# Side-chain changes in a minibinder against a CinA family protein

## The starting design and how it sits

The target is a CinA family protein from Bacillota, possibly a single domain of it, and the binder is a 67-residue minibinder. All structures and binding outcomes here come from prediction, not from measurement.

Target sequence: MVIEEKVVDYLIQKGYHIAFAESCTGGLASARIVNVPNASKVLNSSFVTYSNEAKMKFLGVKRESLEKYGAVSEQVAKEMACGVSKVADAEIGIGISGIAGPSGGTKEKPVGMVCFGIKVNQTCYTYTQYFLNKSRNEVRKESVDFVLTKLLELII

Starting binder sequence: QRREELREIAEIILEYAQKELDEIDNYEAQAAKDGGKDLAERFAANRAELEREIRRVLRLLERLDRQ

Co-folded model of the target and the binder:
Amino acid sequence: MVIEEKVVDYLIQKGYHIAFAESCTGGLASARIVNVPNASKVLNSSFVTYSNEAKMKFLGVKRESLEKYGAVSEQVAKEMACGVSKVADAEIGIGISGIAGPSGGTKEKPVGMVCFGIKVNQTCYTYTQYFLNKSRNEVRKESVDFVLTKLLELII
Amino acid sequence: QRREELREIAEIILEYAQKELDEIDNYEAQAAKDGGKDLAERFAANRAELEREIRRVLRLLERLDRQ
């Protein structure tokens, strides 16, 4: 709870909103913000875009990017972050796309690989993390810990 | 107040960074044993970025201490 409290405090001070485009985390990142009192001051909407069609339809993720890089890629996570920022009218947009497992991995993209996009105003940052030898729910939780901590690092 | 808030945030970041470094150490050792060169290189790149971030945060803490 400490991490999300700092995120909410910062966003309130700035008058900023945050929005999440979640795939493998399935709403956990949004829920972490909702756990904080006054979350309604910074979170109006978020999207769980679990399928490629949902990413395209709701967030404007490009079909070309999905075909060229796959859903689990920094490019798609960036497009999710930018798209959700635009749709939700939020200064902070977060995109999370990864392989929580236990199945769905390849040699090139193993189970536990998660890509992130973080849009802060007009700048977008991307990251790739590997949460190996973790259960499905551990990957999902640690993805949220990572992206919220990284957001804090970007705003100090 | 702003100074104290920044210090608390920096300490949270460093705590998570140390946990991440510990996990990278474990995964790099395992990848080396299993011959997974591509994955080891990805962890090395992640470590390098994390170390840069830690240095940036430590410089912030140092600046806050001087004021």
């Amino acid at each position: 709870m400490v991490i999300e409290e700092k995120v909410v405090d910062y966003l309130i001070q700035k008058g900023y909103h945050i929005a999440f485009a979640e795939s493998c985390t399935g709403g956990l990142a949004s829920a972490r913000i909702v756990n904080v009192p006054n979350a309604s001051k910074v979170l109006n909407s978020s999207f769980v875009t679990y399928s490629n069609e949902a990413k395209m339809k709701f967030l404007g993720v490009k079909r070309e990017s999905l075909e060229k890089y796959g859903a689990v890629s920094e490019q798609v996570a960036k497009e999710m972050a930018c798209g959700v920022s635009k749709v939700a009218d939020a200064e902070i947009g977060i995109g999370i796309s990864g392989i929580a497992g236990p199945s769905g991995g390849t040699k090139e993209k193993p189970v536990g690989m998660v890509c992130f996009g973080i849009k802060v105003n007009q700048t977008c940052y991307t990251y790739t993390q590997y949460f190996l030898n973790k259960s499905r729910n551990e990957v999902r939780k640690e993805s949220v810990d990572f992206v919220l901590t990284k957001l804090l690092e970007l705003i100090i | 107040q702003r100074r104290e808030e920044l210090r608390e945030i920096a300490e949270i970041i460093l705590e998570y960074a140390q946990k991440e470094l510990d996990e990278i150490d474990n995964y790099e050792a395992q990848a080396a044993k299993d011959g997974g060169k591509d994955l080891a290189e990805r962890f090395a790149a992640n470590r390098a970025e994390l170390e840069r971030e830690i240095r940036r945060v430590l410089r912030l803490l140092e600046r806050l201490d001087r004021q």

The binder lays two helices against the target. On its first helix, L6, I9, I12, I13 and Y16 pack against a surface formed by the target's I3, K6, D145, T149, L152, E153 and I156. Farther along, Y27 reaches the target loop at L132. On the second helix, L39, R42 and F43 gather around the target's strand residue Y130, while E53 and R56 form salt bridges with the target's K150 and E153, respectively.

Each variant is made from the running best, initially this design, and compared with it. Changes always refer to binder residues.

## The first helix

The first variant is E23->M. The binder's E23 forms a salt bridge with the target's K134 but also lies near the like-charged E142. Following E23->M, the binder is predicted to bind the target about as strongly as before. M23 packs on the target's F131. Losing both an attraction and a repulsion while gaining a nonpolar contact may amount to an even trade, and the change is not kept.

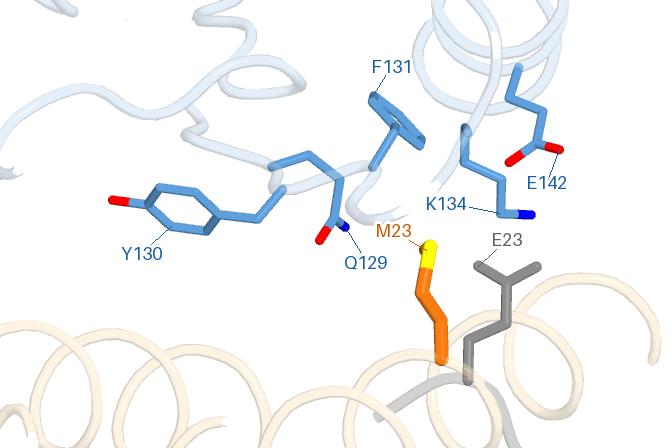
E23->M near the target's Q129, F131, K134 and E142, with the old side chain gray, the new one orange and target residues blue. In every panel, a dashed line is a polar contact in that particular model; the text counts only contacts that most of the models share.

I9->V shortens a side chain that packs on the target's K6, L152 and I156. Applied to the starting design, it yields a looser binder in the prediction. V9 keeps those partners and adds Y10, and the binder's E20 gains packing on F146, but its I13 loses L152. Valine probably fills this largely nonpolar site less completely, so I9 stays.

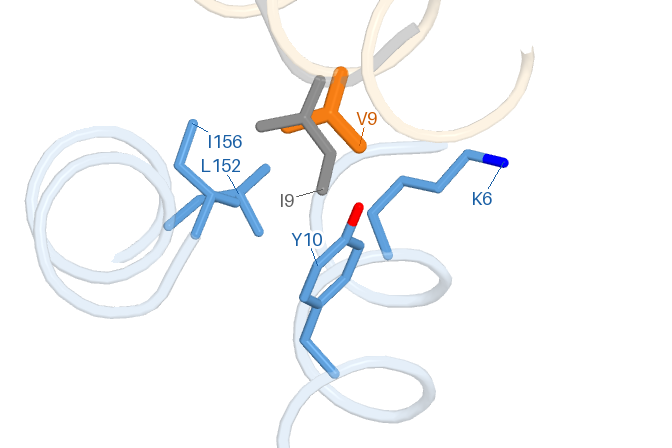
I9->V among the target's K6, Y10, L152 and I156.

## Around the target's Y130 and the adjoining loop

F43->L replaces a second-helix ring that packs on the target's Y130 and L132. Relative to the running best, the change is predicted to be beneficial for binding. L43 touches Y130 but no longer L132, so added contact does not explain the gain. A smaller, still hydrophobic side chain may let the helices settle more comfortably against the strand. This variant becomes the running best.

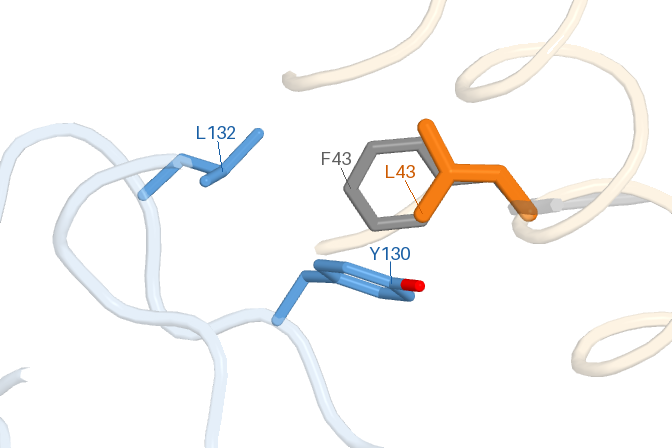
F43->L beside the target's Y130 and L132.

Q30->D/R42->A alters both helices. Q30 only grazes the target's N133, whereas R42 packs on Y130 and hydrogen-bonds to it and to the backbone of E108. The computed call is no real difference. D30 gains a hydrogen bond to N133, and A42 still packs on Y130 without the arginine's hydrogen bonds. The effects may offset each other, or both may be small. Neither change is carried forward.

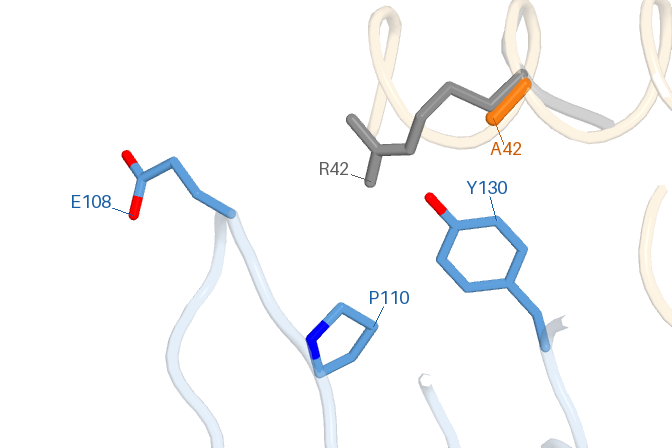
R42->A near the target's E108, P110 and Y130.

Y27->N exchanges an aromatic residue for a small polar one. In the running best, Y27 packs on the target's F131 and L132 and hydrogen-bonds to the backbone of L132. The change strengthens the predicted association with the target. N27 retains packing on L132 and hydrogen-bonds to the backbone of Y130 instead. A short amide is well suited to pairing with exposed strand backbone, which may outweigh the lost packing on F131. N27 is kept.

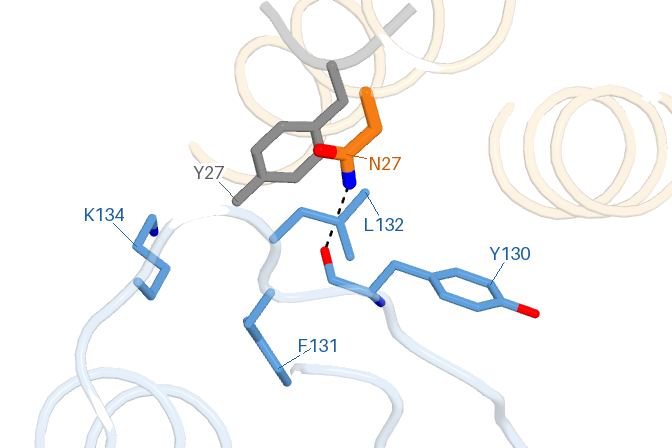
Y27->N beside the target's Y130, F131, L132 and K134.

## Near the target's N-terminus

In Q1->H/I12->Y, the binder's Q1 has no steady target contact, and I12 packs on the target's V2 and K6. In the model, the pair seems to favor complex formation. H1 also stays clear of the target, while Y12 packs on M1 and I3.

Neighboring contacts shift as well. The binder's E5 trades a hydrogen bond to Q13 for a salt bridge with K6, E8 loses K6, I9 gains Y10, and Y16 hydrogen-bonds to the backbone of F146. A broad ring covering the target's nonpolar N-terminal residues is a plausible cause, although neither change is tested alone. Both enter the running best.

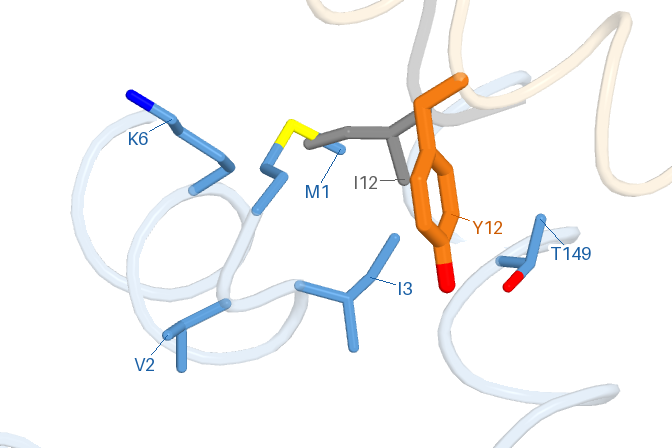
I12->Y among the target's M1, V2, I3, K6 and T149.

E5->A/L43->N removes a charge from the first helix and makes a second-helix position polar. E5 pairs with the target's K6 while lying near the like-charged D9, and L43 by now only brushes Y130. Following these changes, the binder is predicted to bind far more weakly.

A5 has no steady target contact, and N43 still just brushes Y130. The binder's E8 takes over the bridge to K6 and Y12 gains T149, but E20 loses a salt bridge with K150. These shifts hardly explain so large a drop. Asparagine may disturb the binder's own helix or core, but the two changes cannot be separated, and both are discarded.

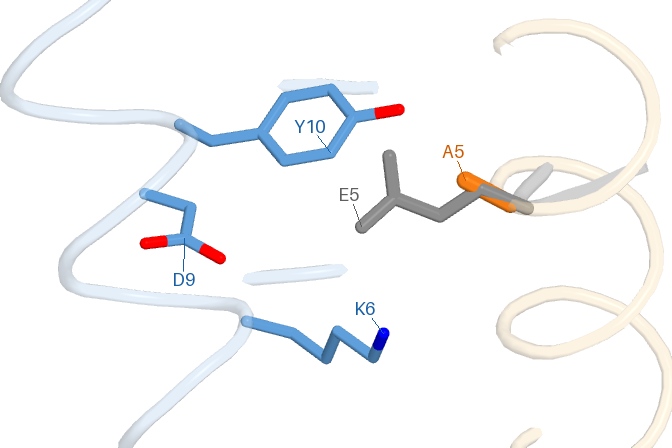
E5->A near the target's K6, D9 and Y10.

## Along the target's C-terminal helix

L6->V/E53->K shortens L6, which packs on the target's I156, and reverses the charge of E53, which bridges to K150 and packs against the like-charged E153. Together they yield a looser predicted binder. V6 has no steady target contact. K53 pairs with E153 but now faces the like-charged K150, and the binder's R56–E153 and E20–K150 bridges to the target disappear. Lost packing and disrupted charge pairing could each contribute, and the running best is unchanged.

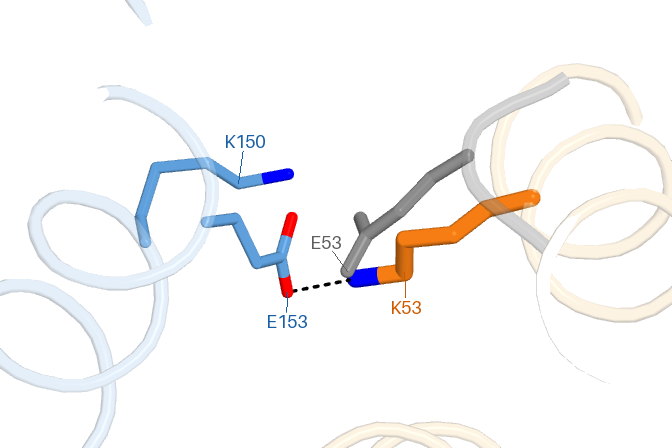
E53->K beside the target's K150 and E153.

E53->K is next made alone, replacing the same glutamate between the target's K150 and E153. It is predicted to be detrimental to binding. K53 again gains a bridge to E153 and a repulsion from K150, and the binder's E20 again loses K150, although R56 keeps its bridge. The charge reversal is thus unfavorable even with L6 intact. Pairing with K150 appears more valuable here than giving E153 another partner, so E53 stays.

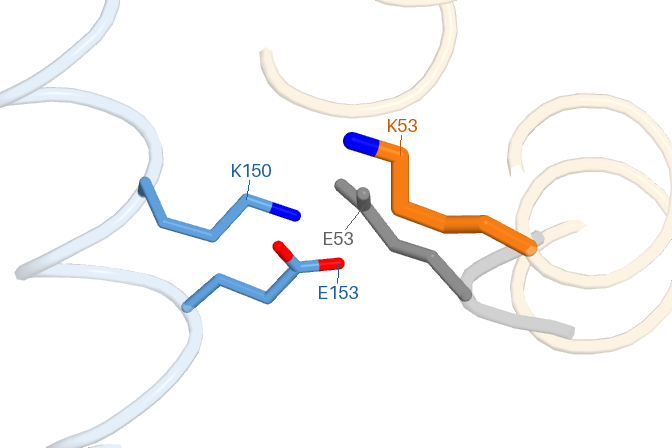
The single change E53->K with the target's K150 and E153.

I13->M/N27->I alters two first-helix residues. I13 packs on the target's E153, and N27 packs on L132 and hydrogen-bonds to the backbone of Y130. The computed call is worse. M13 reaches L152 and I156 as well as E153, while I27 packs on Y130 and L132 but loses the hydrogen bond. Elsewhere, the binder's E20 and Q30 gain hydrogen bonds to Q129 and N133, and Y16 loses D145. The extra packing may not repay the loss of a backbone partner, though methionine could also be responsible. Neither change is kept.

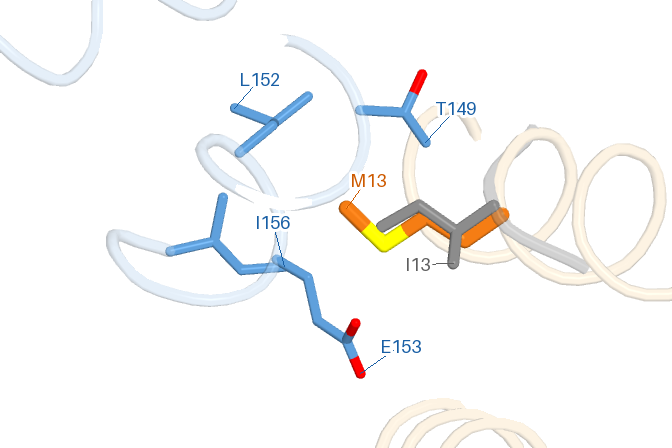
I13->M among the target's T149, L152, E153 and I156.

L50->Q/R56->E lies on the second helix, where L50 makes only glancing contact with the target's K150 and R56 forms a salt bridge with E153. Relative to the running best, the pair weakens the modelled association. Q50 remains marginal, E56 has no steady target contact, and the binder's E20 loses K150. Replacing the partner of E153 with a like charge is a natural explanation, but a polar residue at 50 might also loosen the binder's core. The variant is dropped.

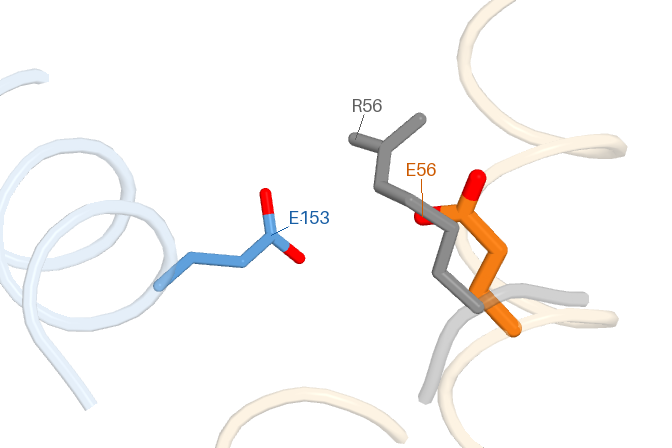
R56->E near the target's E153.

In Y16->W/N46->L, Y16 packs on the target's D145, F146 and T149 and hydrogen-bonds to the backbone of F146, while N46 hydrogen-bonds to the backbone of T128. The prediction suggests that these changes disfavor complex formation. W16 retains only the packing on F146 and T149, and L46 packs on Y130 instead of bonding to the strand. The binder's N27 also loses its backbone hydrogen bond, and E20 loses F146 and K150. Bulkier or less polar side chains may upset this polar network, and both original residues stay.

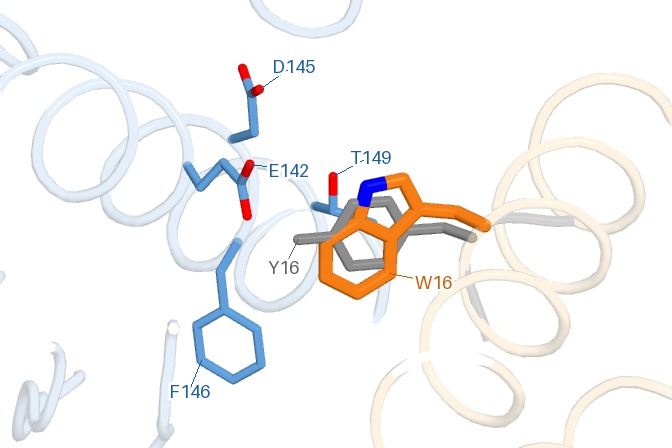
Y16->W among the target's E142, D145, F146 and T149.

I13->L/E23->M changes the isoleucine that packs on the target's E153 and the glutamate that bridges to K134. Following these changes, the binder is predicted to bind more strongly. L13 still packs on E153, and M23 packs on Q129 and F131. The binder's E8 bridges to K6 and Y12 reaches T149, but both contacts also appear in less favorable variants.

Leucine suits a helix better than isoleucine and may help. E23->M alone made little difference earlier, but in a different background, so neither change can take sole credit. Both are carried forward.

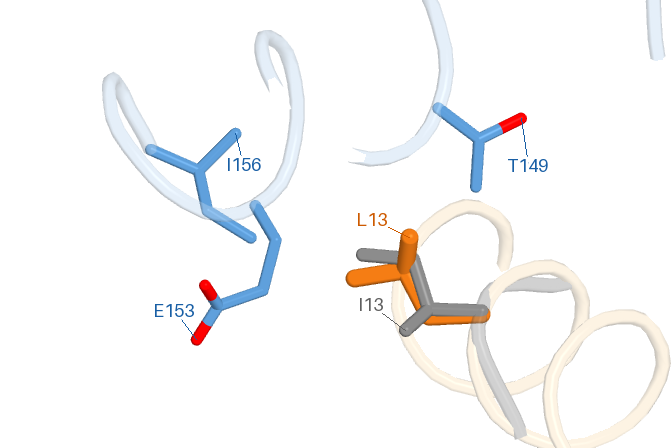
I13->L beside the target's T149, E153 and I156.

## The second helix at Y130 and its first-helix neighbors

L39->A trims a leucine that packs on the target's Y130. Applied to the running best, it yields a far looser binder in the prediction. A39 still contacts Y130, and the only contact lost is between the binder's Y16 and the target's D145, so the contacts say little about the size of the effect. Leucine's bulk probably covers the ring more fully or braces the binder's helices. L39 is retained.

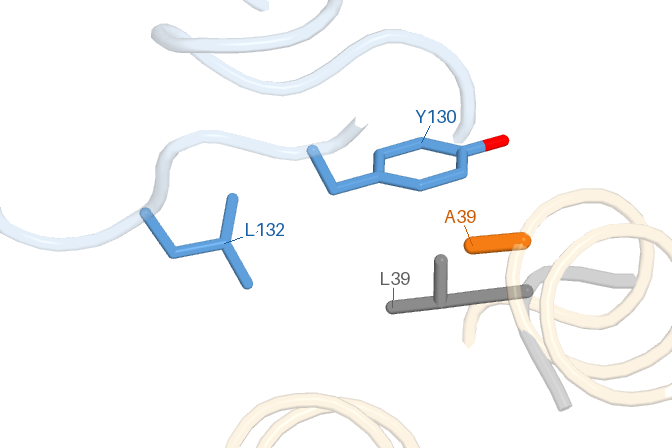
L39->A beside the target's Y130 and L132.

I9->V/L39->A shortens both I9, now packed on the target's K6, Y10, L152 and I156, and L39 at Y130. The pair is expected to be strongly detrimental to binding. V9 loses Y10, and A39 scarcely reaches Y130. The binder's E5, Y16 and R42 lose contacts with K6, D145 and T128, respectively. Each change was unfavorable alone, consistent with both sites needing nonpolar bulk, and the variant is discarded.

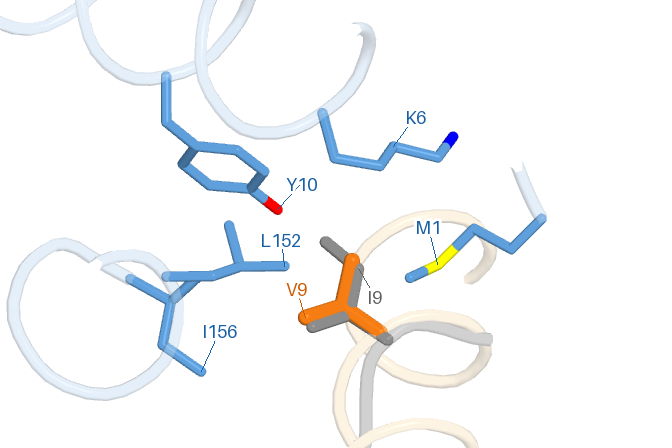
I9->V among the target's M1, K6, Y10, L152 and I156.

Q30->E/L39->A replaces Q30, which now hydrogen-bonds to the target's N133, along with the leucine on Y130. The computed call is far worse. E30 has no steady target contact, and A39 leaves Y130 and only grazes L132. The binder's R42 gains contacts with K107, E108 and P110, while Y12 loses T149 and Y16 loses F146, suggesting a shifted pose. Because L39->A alone causes a large drop, the role of Q30->E remains unclear. Neither change is kept.

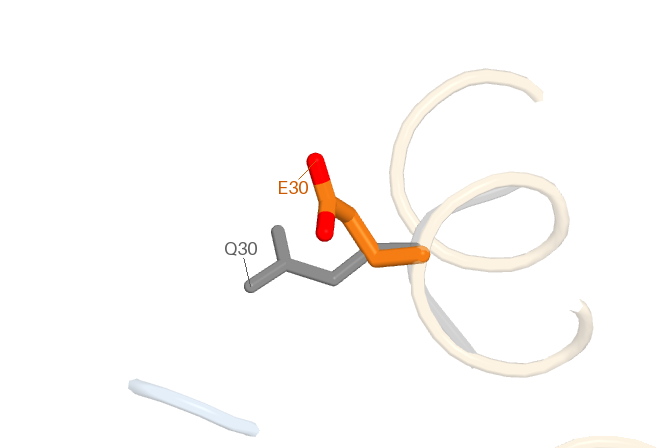
Q30->E, with the old binder superimposed on the new pose and no target residue near enough to be drawn.

## The final design

The overall best carries Q1->H/I12->Y/I13->L/E23->M/Y27->N/F43->L. It is predicted to bind far better than the starting design, and its interface is modelled with confidence.

Final binder sequence: HRREELREIAEYLLEYAQKELDMIDNNEAQAAKDGGKDLAERLAANRAELEREIRRVLRLLERLDRQ

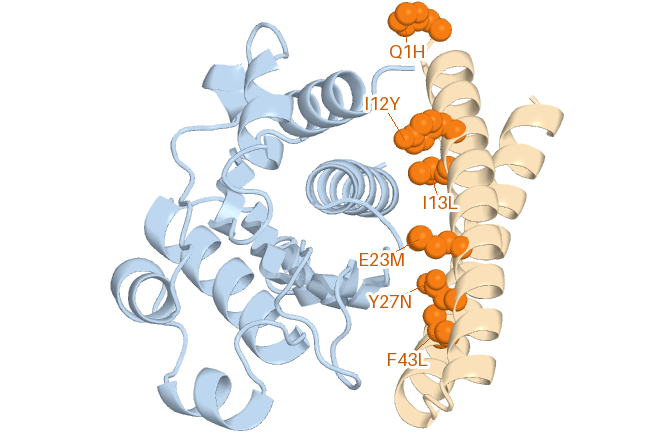
The final complex, with the target pale blue, the binder pale orange and the side chains that differ from the start shown as orange spheres.

## What the target wants from a binder

The predictions favor well-sized hydrophobic side chains at both ends of the interface: leucine at binder position 39 against the target's Y130, and isoleucine at 9 against K6, Y10, L152 and I156. Shortening either is unfavorable, especially L39. Larger is not always better, since leucine is preferred to phenylalanine at 43.

Along the target's strand, the predictions favor asparagine at 27 to hydrogen-bond with the backbone of Y130. On the target's C-terminal helix, they favor glutamate over lysine at 53, opposite K150.

Other preferences rest on paired changes and are less certain. They include tyrosine at 12 over the target's M1 and I3, tyrosine at 16 against D145, F146 and T149, and leucine at 6 on I156. L13 on E153, M23 on Q129 and F131, N46 at the backbone of T128, E5 opposite K6 and R56 opposite E153 also belong here.

Overall, the predictions argue against trimming the hydrophobic anchors, reversing charges opposite K150 and E153, or trading backbone hydrogen bonds for extra nonpolar contact.